# Nanobody Changes Against a Bacterial Nucleotidyltransferase Domain-Containing Protein

The target is a nucleotidyltransferase domain-containing protein from Bacteria.

Target sequence: MEAEDPAELIEKIRQCCSREQAILAAYIFGSGAAGRMRATSDVDVAVWVAPEHEDDFPFLAFAADLDRECRRTVDLVLLNRAGELLKYQVRRHGRLIFERDPRRRRQFEVSSRKRFEDFLYLHKRYMRKVL

Starting nanobody: QVQLQESGGGLVQAGGSLRLSCAASGGTSSLGTMGWFRQAPGKEREFVAASAKLLGITYYADSVRGRFTISRDNAKNTVYLEMNSLKPEDTAVYYCAASEKDSLRAYREEAYDFWGQGTQVTVSS

Here is the predicted structure of the unmutated complex.
């Protein structure tokens, strides 16, 4: 079984993202972001779309495109619909691989970080389960 | 062994609304992922909606986004599907599915270990 080049896989994902104008940023996370990618490993991709397109983004169609282009299972997450804990995990364990609008992405990340700090402050007893 | 029981199916006119429920029993006290699939006659079963509890994420099929809403009562291990603005093409047997683990792949059938027997939804024109 041949290991796929991680850089080539990331470039395929970037190309898929570039074709979808609603996507403003994308991250890989999980084993792929930790540098432990194997030929049989699942790839976790998180996309953040422009909020004005959140309700009409073709999520399943895009997920199918990623599977086809990458020739492997690619697990897709729509960050717009993720809770603050998952957003934190993507920021902590993920790697930014595509961005279309750096200013909007930075604003999103700042807001998400502030909300997660509030979440942690209120839910300290669960930190060991998530971290 | 976890057992899933769907309810709330039936006949409804186009433009109408329906609420499906699925209760889990007979197993662990906690399910991480619960979701809905549907199968129309002569077609492959397709994903509808799912909720992953700890990851705090929901998924919707492109064809139902904006019209259907999934929700959970975690204390009862029950998932609901509110279906609004129903169309004849929503006619199908709706299956509840579940897994003990939270899953980022909740829109895929492979993420689920337990399946209900299904409930018929028929939308007339």
């Amino acid at each position: 079984m041949e290991a796929e080049d991680p850089a080539e896989l990331i470039e395929k994902i970037r190309q898929c993202c570039s074709r979808e104008q609603a996507i403003l940023a994308a991250y890989i996370f999980g084993s792929g972001a930790a540098g432990r990618m194997r030929a049989t490993s699942d790839v976790d991709v998180a996309v953040w779309v422009a909020p004005e397109h959140e309700d009409d983004f073709p999520f399943l169609a895009f997920a199918a495109d990623l599977d086809r282009e990458c020739r492997r299972t690619v697990d897709l997450v729509l960050l717009n619909r993720a809770g603050e804990l998952l957003k934190y995990q993507v920021r902590r364990h993920g790697r930014l691989i595509f961005e279309r609008d750096p200013r909007r992405r930075r604003q999103f990340e700042v807001s998400s970080r502030k909300r997660f700090e509030d979440f942690l402050y209120l839910h300290k007893r669960y930190m060991r389960k998530v971290l | 062994q976890v057992q899933l029981q769907e309810s709330g199916g039936g006949l409804v006119q186009a433009g109408g609304s329906l609420r499906l429920s699925c209760a889990a029993s007979g197993g662990t006290s906690s399910l991480g992922t619960m979701g809905w699939f549907r199968q129309a006659p002569g077609k492959e079963r397709e994903f509808v909606a799912a909720s992953a509890k700890l990851l705090g994420i929901t998924y919707y099929a492109d064809s139902v986004r904006g019209r259907f809403t999934i929700s959970r009562d975690n204390a009862k291990n029950t998932v609901y599907l509110e279906m609004n603005s129903l169309k004849p093409e929503d006619t199908a047997v709706y299956y509840c599915a579940a897994s003990e683990k939270d899953s980022l792949r909740a829109y895929r059938e492979e993420a689920y270990d337990f399946w209900g027997q299904g409930t018929q939804v028929t939308v007339s024109s």

The complexes and every change in binding described here were computed by a model; none of them was measured in an experiment.

## The CDR2 loop

The first mutant carried one change, Lys53Arg, and was predicted to leave binding about the same. Position 53, counted straight along the chain shown, lies in CDR2, one of the nanobody's binding loops. Neither the lysine nor the arginine made a steady contact with the target. Both side chains are long and positively charged, so a small effect is unsurprising. The starting design remained the incumbent.

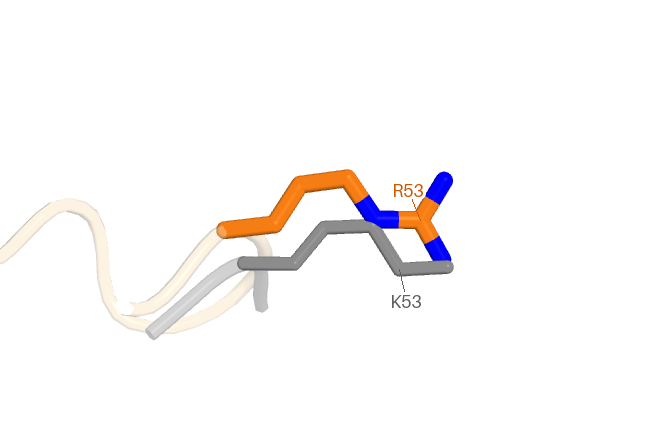
Close-up of Lys53Arg, with the old side chain in gray and the new one in orange; target residues are drawn in blue in these views, but none is close enough to appear here. Dashes in these pictures mark polar contacts in a single prediction; a bond that most other predictions lack is treated as absent in the text.

The next mutant combined Leu31Pro/Lys53Arg/Ile57Ala. It was predicted to boost binding and became the incumbent. Residue 31, in CDR1, had no steady target contact before or after, and neither did residue 53. Ile57 in CDR2 had packed against target Val77 and Leu86, whereas Ala57 only grazed Arg81, Ala82, Gly83 and Leu86. Meanwhile, the backbone of the binder's Thr58 gained a hydrogen bond to the backbone of target Arg81. The smaller alanine may have let the loop settle closer to this stretch, but the three changes came together. Lys53Arg had done little alone, which makes it the least likely source of the gain.

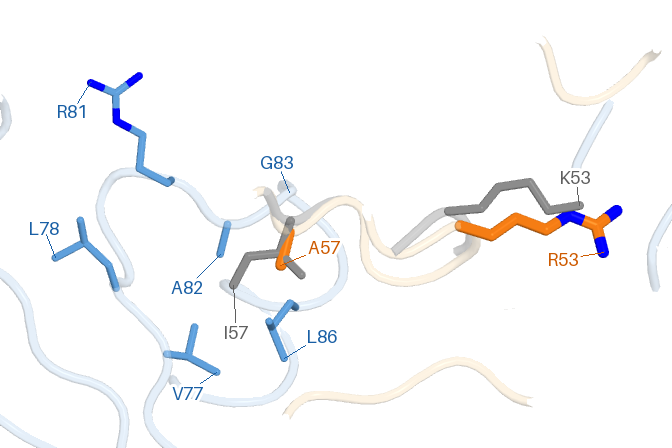
Close-up of Ile57Ala and Lys53Arg, with target Val77, Leu78, Arg81, Ala82, Gly83 and Leu86.

## Where CDR2 and CDR3 share the surface

Thr58Ser/Tyr107Phe came next, and this mutant was predicted to diminish binding greatly. In the incumbent, Thr58 held its backbone hydrogen bond to Arg81. Tyr107, in CDR3, lay against target Phe59, Leu60, Ala63 and Leu76, while its side chain hydrogen-bonded to the backbone of Val74 and Leu76. The model could not place the mutant reliably, so its new contacts cannot be read. Phenylalanine keeps the aromatic ring but lacks the hydroxyl needed for those hydrogen bonds, a likely part of the loss, though the pair was not separated. The incumbent stayed.

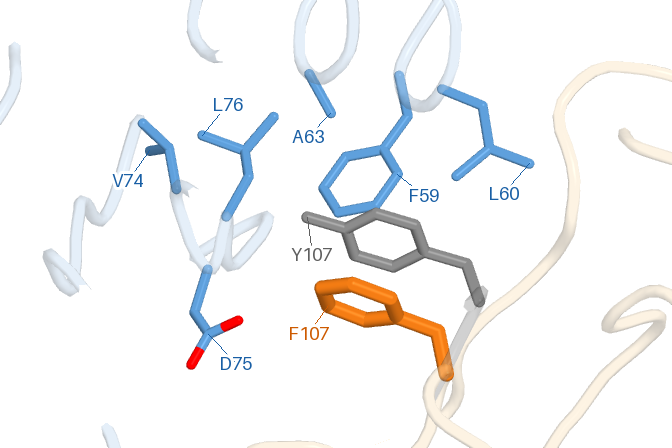
Close-up of Tyr107Phe, with target Phe59, Leu60, Ala63, Val74, Asp75 and Leu76.

Another mutant joined Gly56Thr/Tyr59Trp/Arg105Tyr. Binding was again predicted to diminish greatly, and the incumbent was kept. Before the changes, Gly56 lightly touched target Arg81, Ala82 and Gly83, Tyr59 packed on Phe59, and Arg105 lay against Asp75. No trustworthy arrangement emerged for the replacements. Arg105Tyr removed a positive charge beside an acidic residue, which may have hurt, but any of the three changes could have contributed.

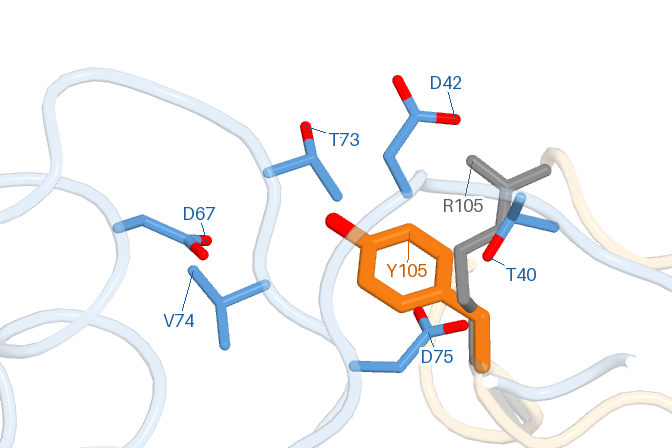
Close-up of Arg105Tyr, with target Thr40, Asp42, Asp67, Thr73, Val74 and Asp75.

With Leu55Asn/Arg105Leu/Tyr107Phe, the mutant was predicted to diminish binding by a large margin, so the incumbent did not move. Leu55 had packed on target Leu86 and made a backbone hydrogen bond to Gly83. Arg105 had rested on Asp75, and Tyr107 had its ring contacts and its hydrogen bonds to the backbone of Val74 and Leu76. The mutant's own pose was too uncertain to interpret. A polar residue at 55, an uncharged one at 105 and a missing hydroxyl at 107 each suit these surroundings less well, and their shares cannot be divided.

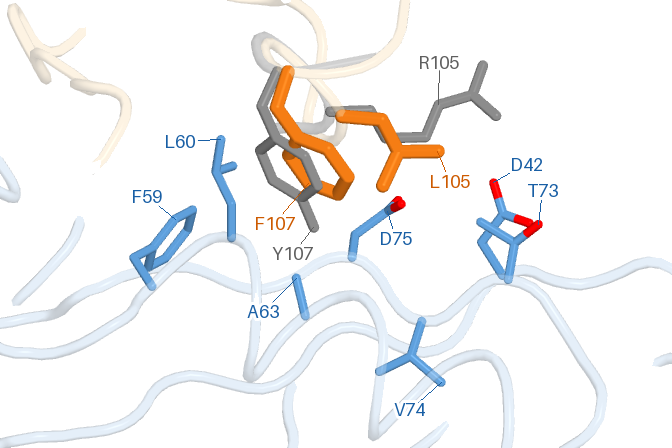
Close-up of Tyr107Phe and Arg105Leu, laid onto the earlier design's pose, with target Asp42, Phe59, Leu60, Ala63, Thr73, Val74 and Asp75.

## CDR2 beside target Arg81

Thr58Ile was tested alone. It was predicted to boost binding, and the mutant became the incumbent. The backbone hydrogen bond between residue 58 and target Arg81 was present both before and after, as one would expect when only the side chain is altered. The listed contact therefore does not explain the gain. Isoleucine is larger and more hydrophobic than threonine, which may favor the loop or its surroundings, but that is only an inference.

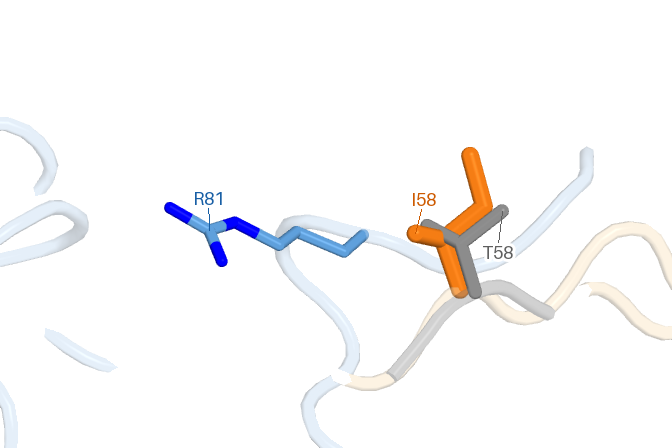
Close-up of Thr58Ile, with target Arg81.

## The hydrophobic patch and CDR2

Leu55Ser/Ala57Glu/Leu104Lys formed the following mutant, which was predicted to diminish binding greatly. The incumbent's Leu55 packed on target Leu85 and Leu86 and kept its backbone hydrogen bond to Gly83. Ala57 made only light contact around Arg81 to Gly83 and Leu86, and Leu104 in CDR3 packed on Phe29, Val77 and Leu86. Nothing dependable could be said of the new side chains' positions. Placing polar or charged groups against this largely greasy surface probably cost binding, though no single change can be blamed. The incumbent held.

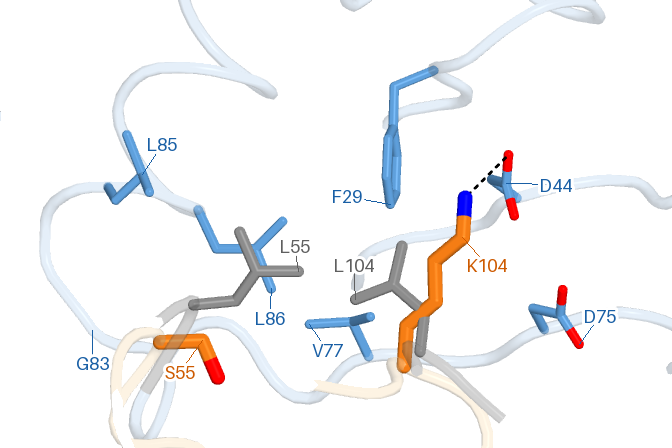
Close-up of Leu104Lys and Leu55Ser, with target Phe29, Asp44, Asp75, Val77, Gly83, Leu85 and Leu86.

Ala52Leu, a single change in CDR2, was predicted to boost binding, and its mutant became the incumbent. Neither alanine nor leucine at 52 steadily touched the target. Elsewhere, Tyr59 gained packing on target Val77, while Leu54 lost packing on Leu85 and Leu104 lost packing on Val77 and Leu86. These mixed shifts do not account for the improvement; an indirect effect within the nanobody is possible.

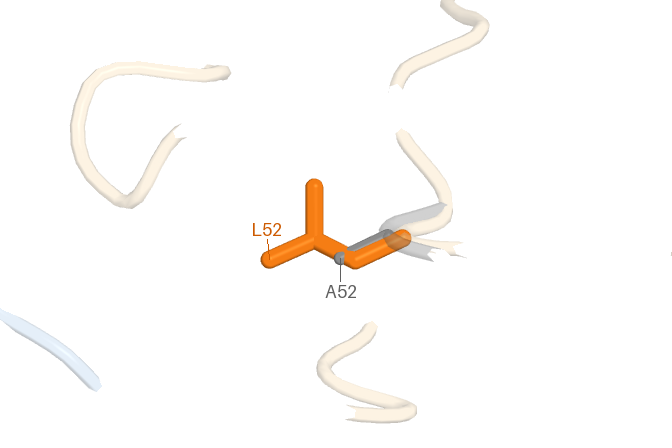
Close-up of Ala52Leu; no target residue is close enough to be drawn.

## The charged side of CDR3

The mutant Leu54Asn/Arg105Phe/Arg108Lys was predicted to diminish binding greatly, leaving the incumbent in place. Leu54 had only brushed target Leu85. Arg105 had formed salt bridges with Asp42 and Asp75, and Arg108 had done so with Asp67 and Asp75, its side chain also hydrogen-bonding to the backbone of Val74. The replacements had no confident placement. Arg105Phe gave up a positive charge amid acidic residues, a plausible cause of loss. Arg108Lys kept the charge but offered fewer hydrogen-bonding groups, and its separate effect is unknown.

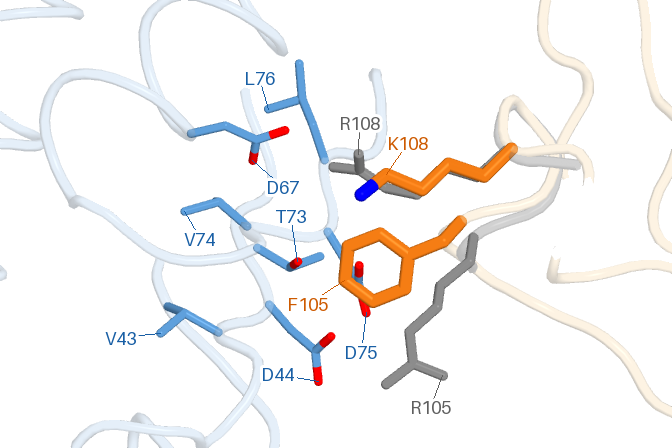
Close-up of Arg105Phe and Arg108Lys, laid onto the earlier design's pose, with target Val43, Asp44, Asp67, Thr73, Val74, Asp75 and Leu76.

Glu110Arg, also in CDR3, was predicted to leave binding essentially unchanged, and the incumbent stayed. Glu110 had no steady target contact, and Arg110 made only a faint one with Thr73. Even a reversal of charge seems to matter little where the side chain hardly meets the target.

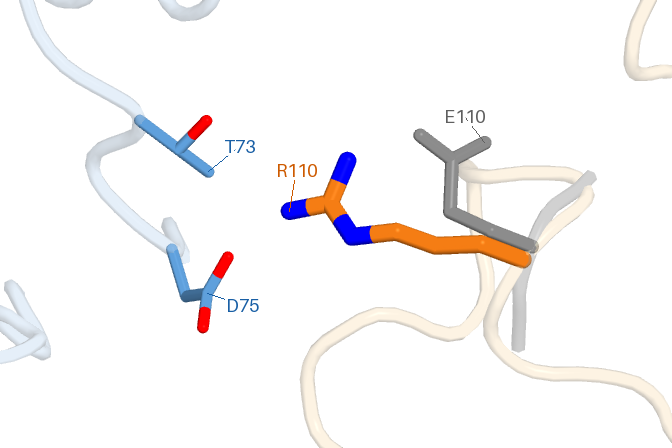
Close-up of Glu110Arg, with target Thr73 and Asp75.

## Tyr59 and the neighborhood of target Gly83

Tyr59Thr, made alone, was predicted to diminish binding greatly, and the incumbent was retained. Tyr59 had packed on target Phe59 and Val77. The model settled on no reliable pose for the mutant. Threonine is much smaller and has no aromatic ring, so it probably could not fill the same space. Because nothing else changed, this loss can be assigned to position 59.

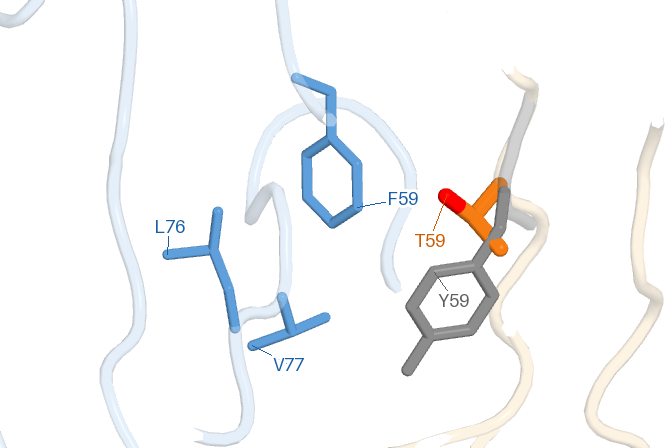
Close-up of Tyr59Thr, laid onto the earlier design's pose, with target Phe59, Leu76 and Val77.

Gly56Glu/Ser99His was predicted to boost binding, and this mutant became the incumbent. Gly56 had made a backbone hydrogen bond to target Gly83; Glu56 packed on Gly83 instead. Residue 99, in CDR3, had no steady contact in either form. Ala57 gained packing on Ala82 and Leu104 on Val77, while Arg105 lost its salt bridge with Asp42. The added packing may have outweighed what was lost, but the two changes were not tested apart.

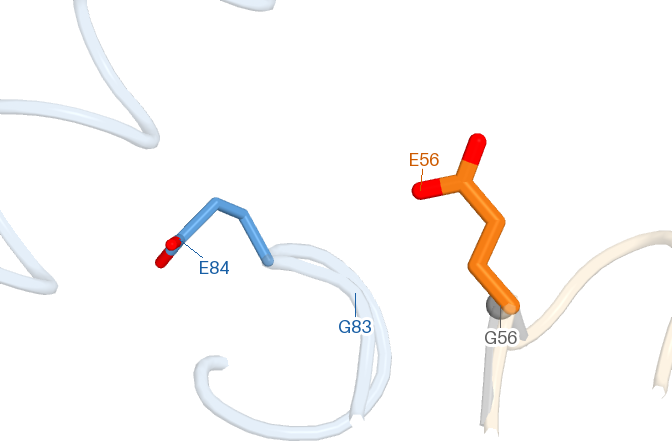
Close-up of Gly56Glu, with target Gly83 and Glu84.

Glu56Thr/Tyr59Leu was then predicted to diminish binding greatly, so the incumbent remained. Glu56 had packed on target Gly83, and Tyr59 on Phe59 and Val77. The mutant's contacts could not be resolved. Leucine is hydrophobic but not aromatic, and given the result for Tyr59Thr alone, the loss of tyrosine is a likely contributor. The part played by Glu56Thr stays open.

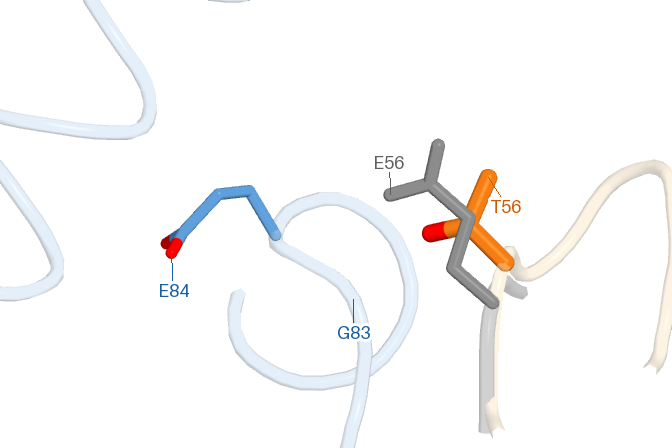
Close-up of Glu56Thr, with target Gly83 and Glu84.

## Ala57, Leu104 and Leu54

The mutant Ala57Glu/Leu104Arg was predicted to diminish binding greatly, and the incumbent was unchanged. Ala57 had packed on target Ala82, and Leu104 on Phe29, Asp44 and Val77. No believable placement was available for the new side chains. Despite the nearby acidic Asp44, a charged arginine probably suits Phe29 and Val77 poorly. Ala57Glu may also have contributed.

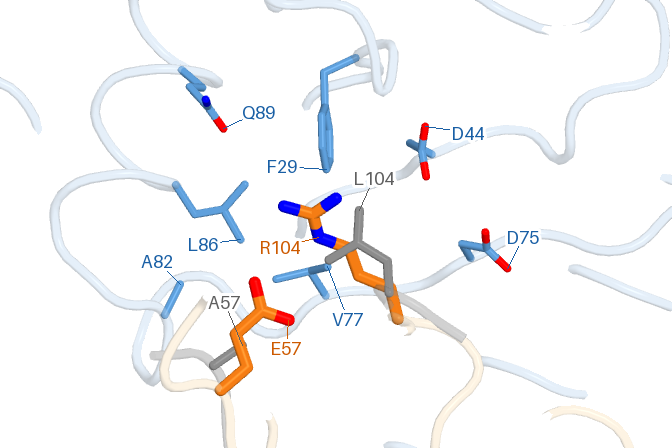
Close-up of Leu104Arg and Ala57Glu, with target Phe29, Asp44, Asp75, Val77, Ala82, Leu86 and Gln89.

Leu54Ile/Glu110Ser was predicted to keep binding about level, so the incumbent stood. Residue 54 brushed target Leu85 in both forms, and residue 110 made no steady contact. Arg105 regained its salt bridge with Asp42, yet no clear benefit was predicted. Leucine and isoleucine are similar in size and polarity, which fits the small effect.

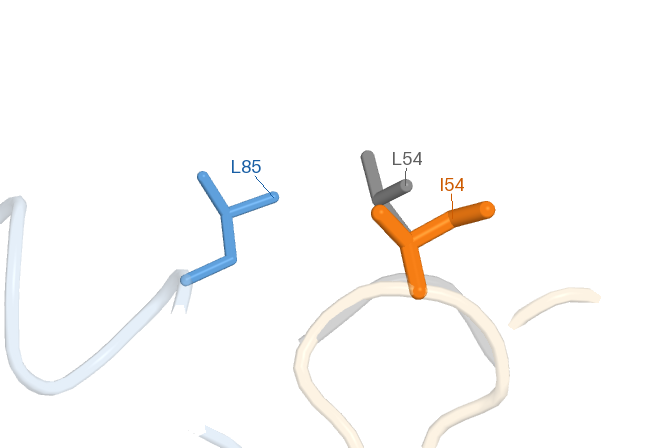
Close-up of Leu54Ile, with target Leu85.

The best design overall was therefore the Gly56Glu/Ser99His mutant, which also carried Leu31Pro, Ala52Leu, Lys53Arg, Ile57Ala and Thr58Ile. Its predicted binding was far stronger than that of the starting nanobody.

Final nanobody: QVQLQESGGGLVQAGGSLRLSCAASGGTSSPGTMGWFRQAPGKEREFVAASLRLLEAIYYADSVRGRFTISRDNAKNTVYLEMNSLKPEDTAVYYCAAHEKDSLRAYREEAYDFWGQGTQVTVSS

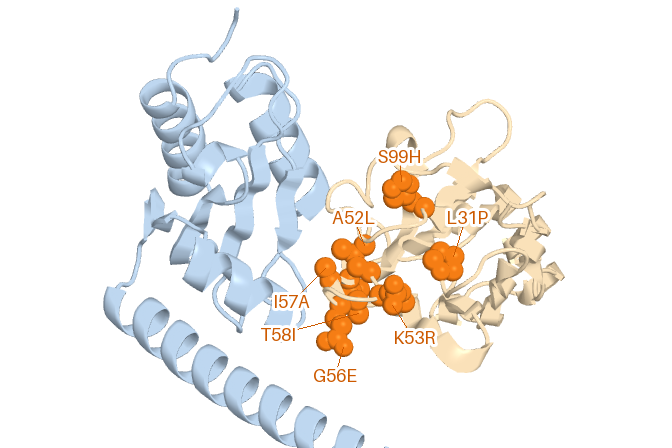
The whole final complex, with the target in pale blue, the binder in pale orange, and the side chains that differ from the start shown as orange spheres.

## What this target wants from a binder

The predictions favor a tyrosine at binder position 59, against target Phe59 and Val77. This is the best-supported lesson, since Tyr59Thr was costly alone, and mutants with tryptophan or leucine there also fared badly, though alongside other changes. They also favor Tyr107, whose ring meets a hydrophobic surface while its hydroxyl can reach the backbone of Val74 and Leu76. Both mutants with phenylalanine there lost heavily, but neither isolated it.

Near target Asp42, Asp67 and Asp75, arginines at 105 and 108 look well suited. Every mutant that lost Arg105's charge was predicted to bind much worse, always with other changes present; lysine at 108 was tried only in such company. Leucines at 55 and 104 fit the hydrophobic surface, and polar or charged replacements there are best avoided, with the same caution.

Around target Arg81 to Gly83, the predictions favor isoleucine at 58, which helped alone. Alanine at 57 and glutamate at 56 arrived in improved combinations, while glutamate at 57 appeared only in poor ones. Leucine at 52 helped alone without touching the target, a reminder that contacts do not explain everything.

Phe47, Asp62 and Arg65, in the framework, also contact the target in the final model, but they were never varied, so keeping them is the cautious choice. Positions 53 and 110 appear tolerant of the changes tried, and 54 accepted isoleucine. They offer room for variation, but little sign of stronger predicted binding.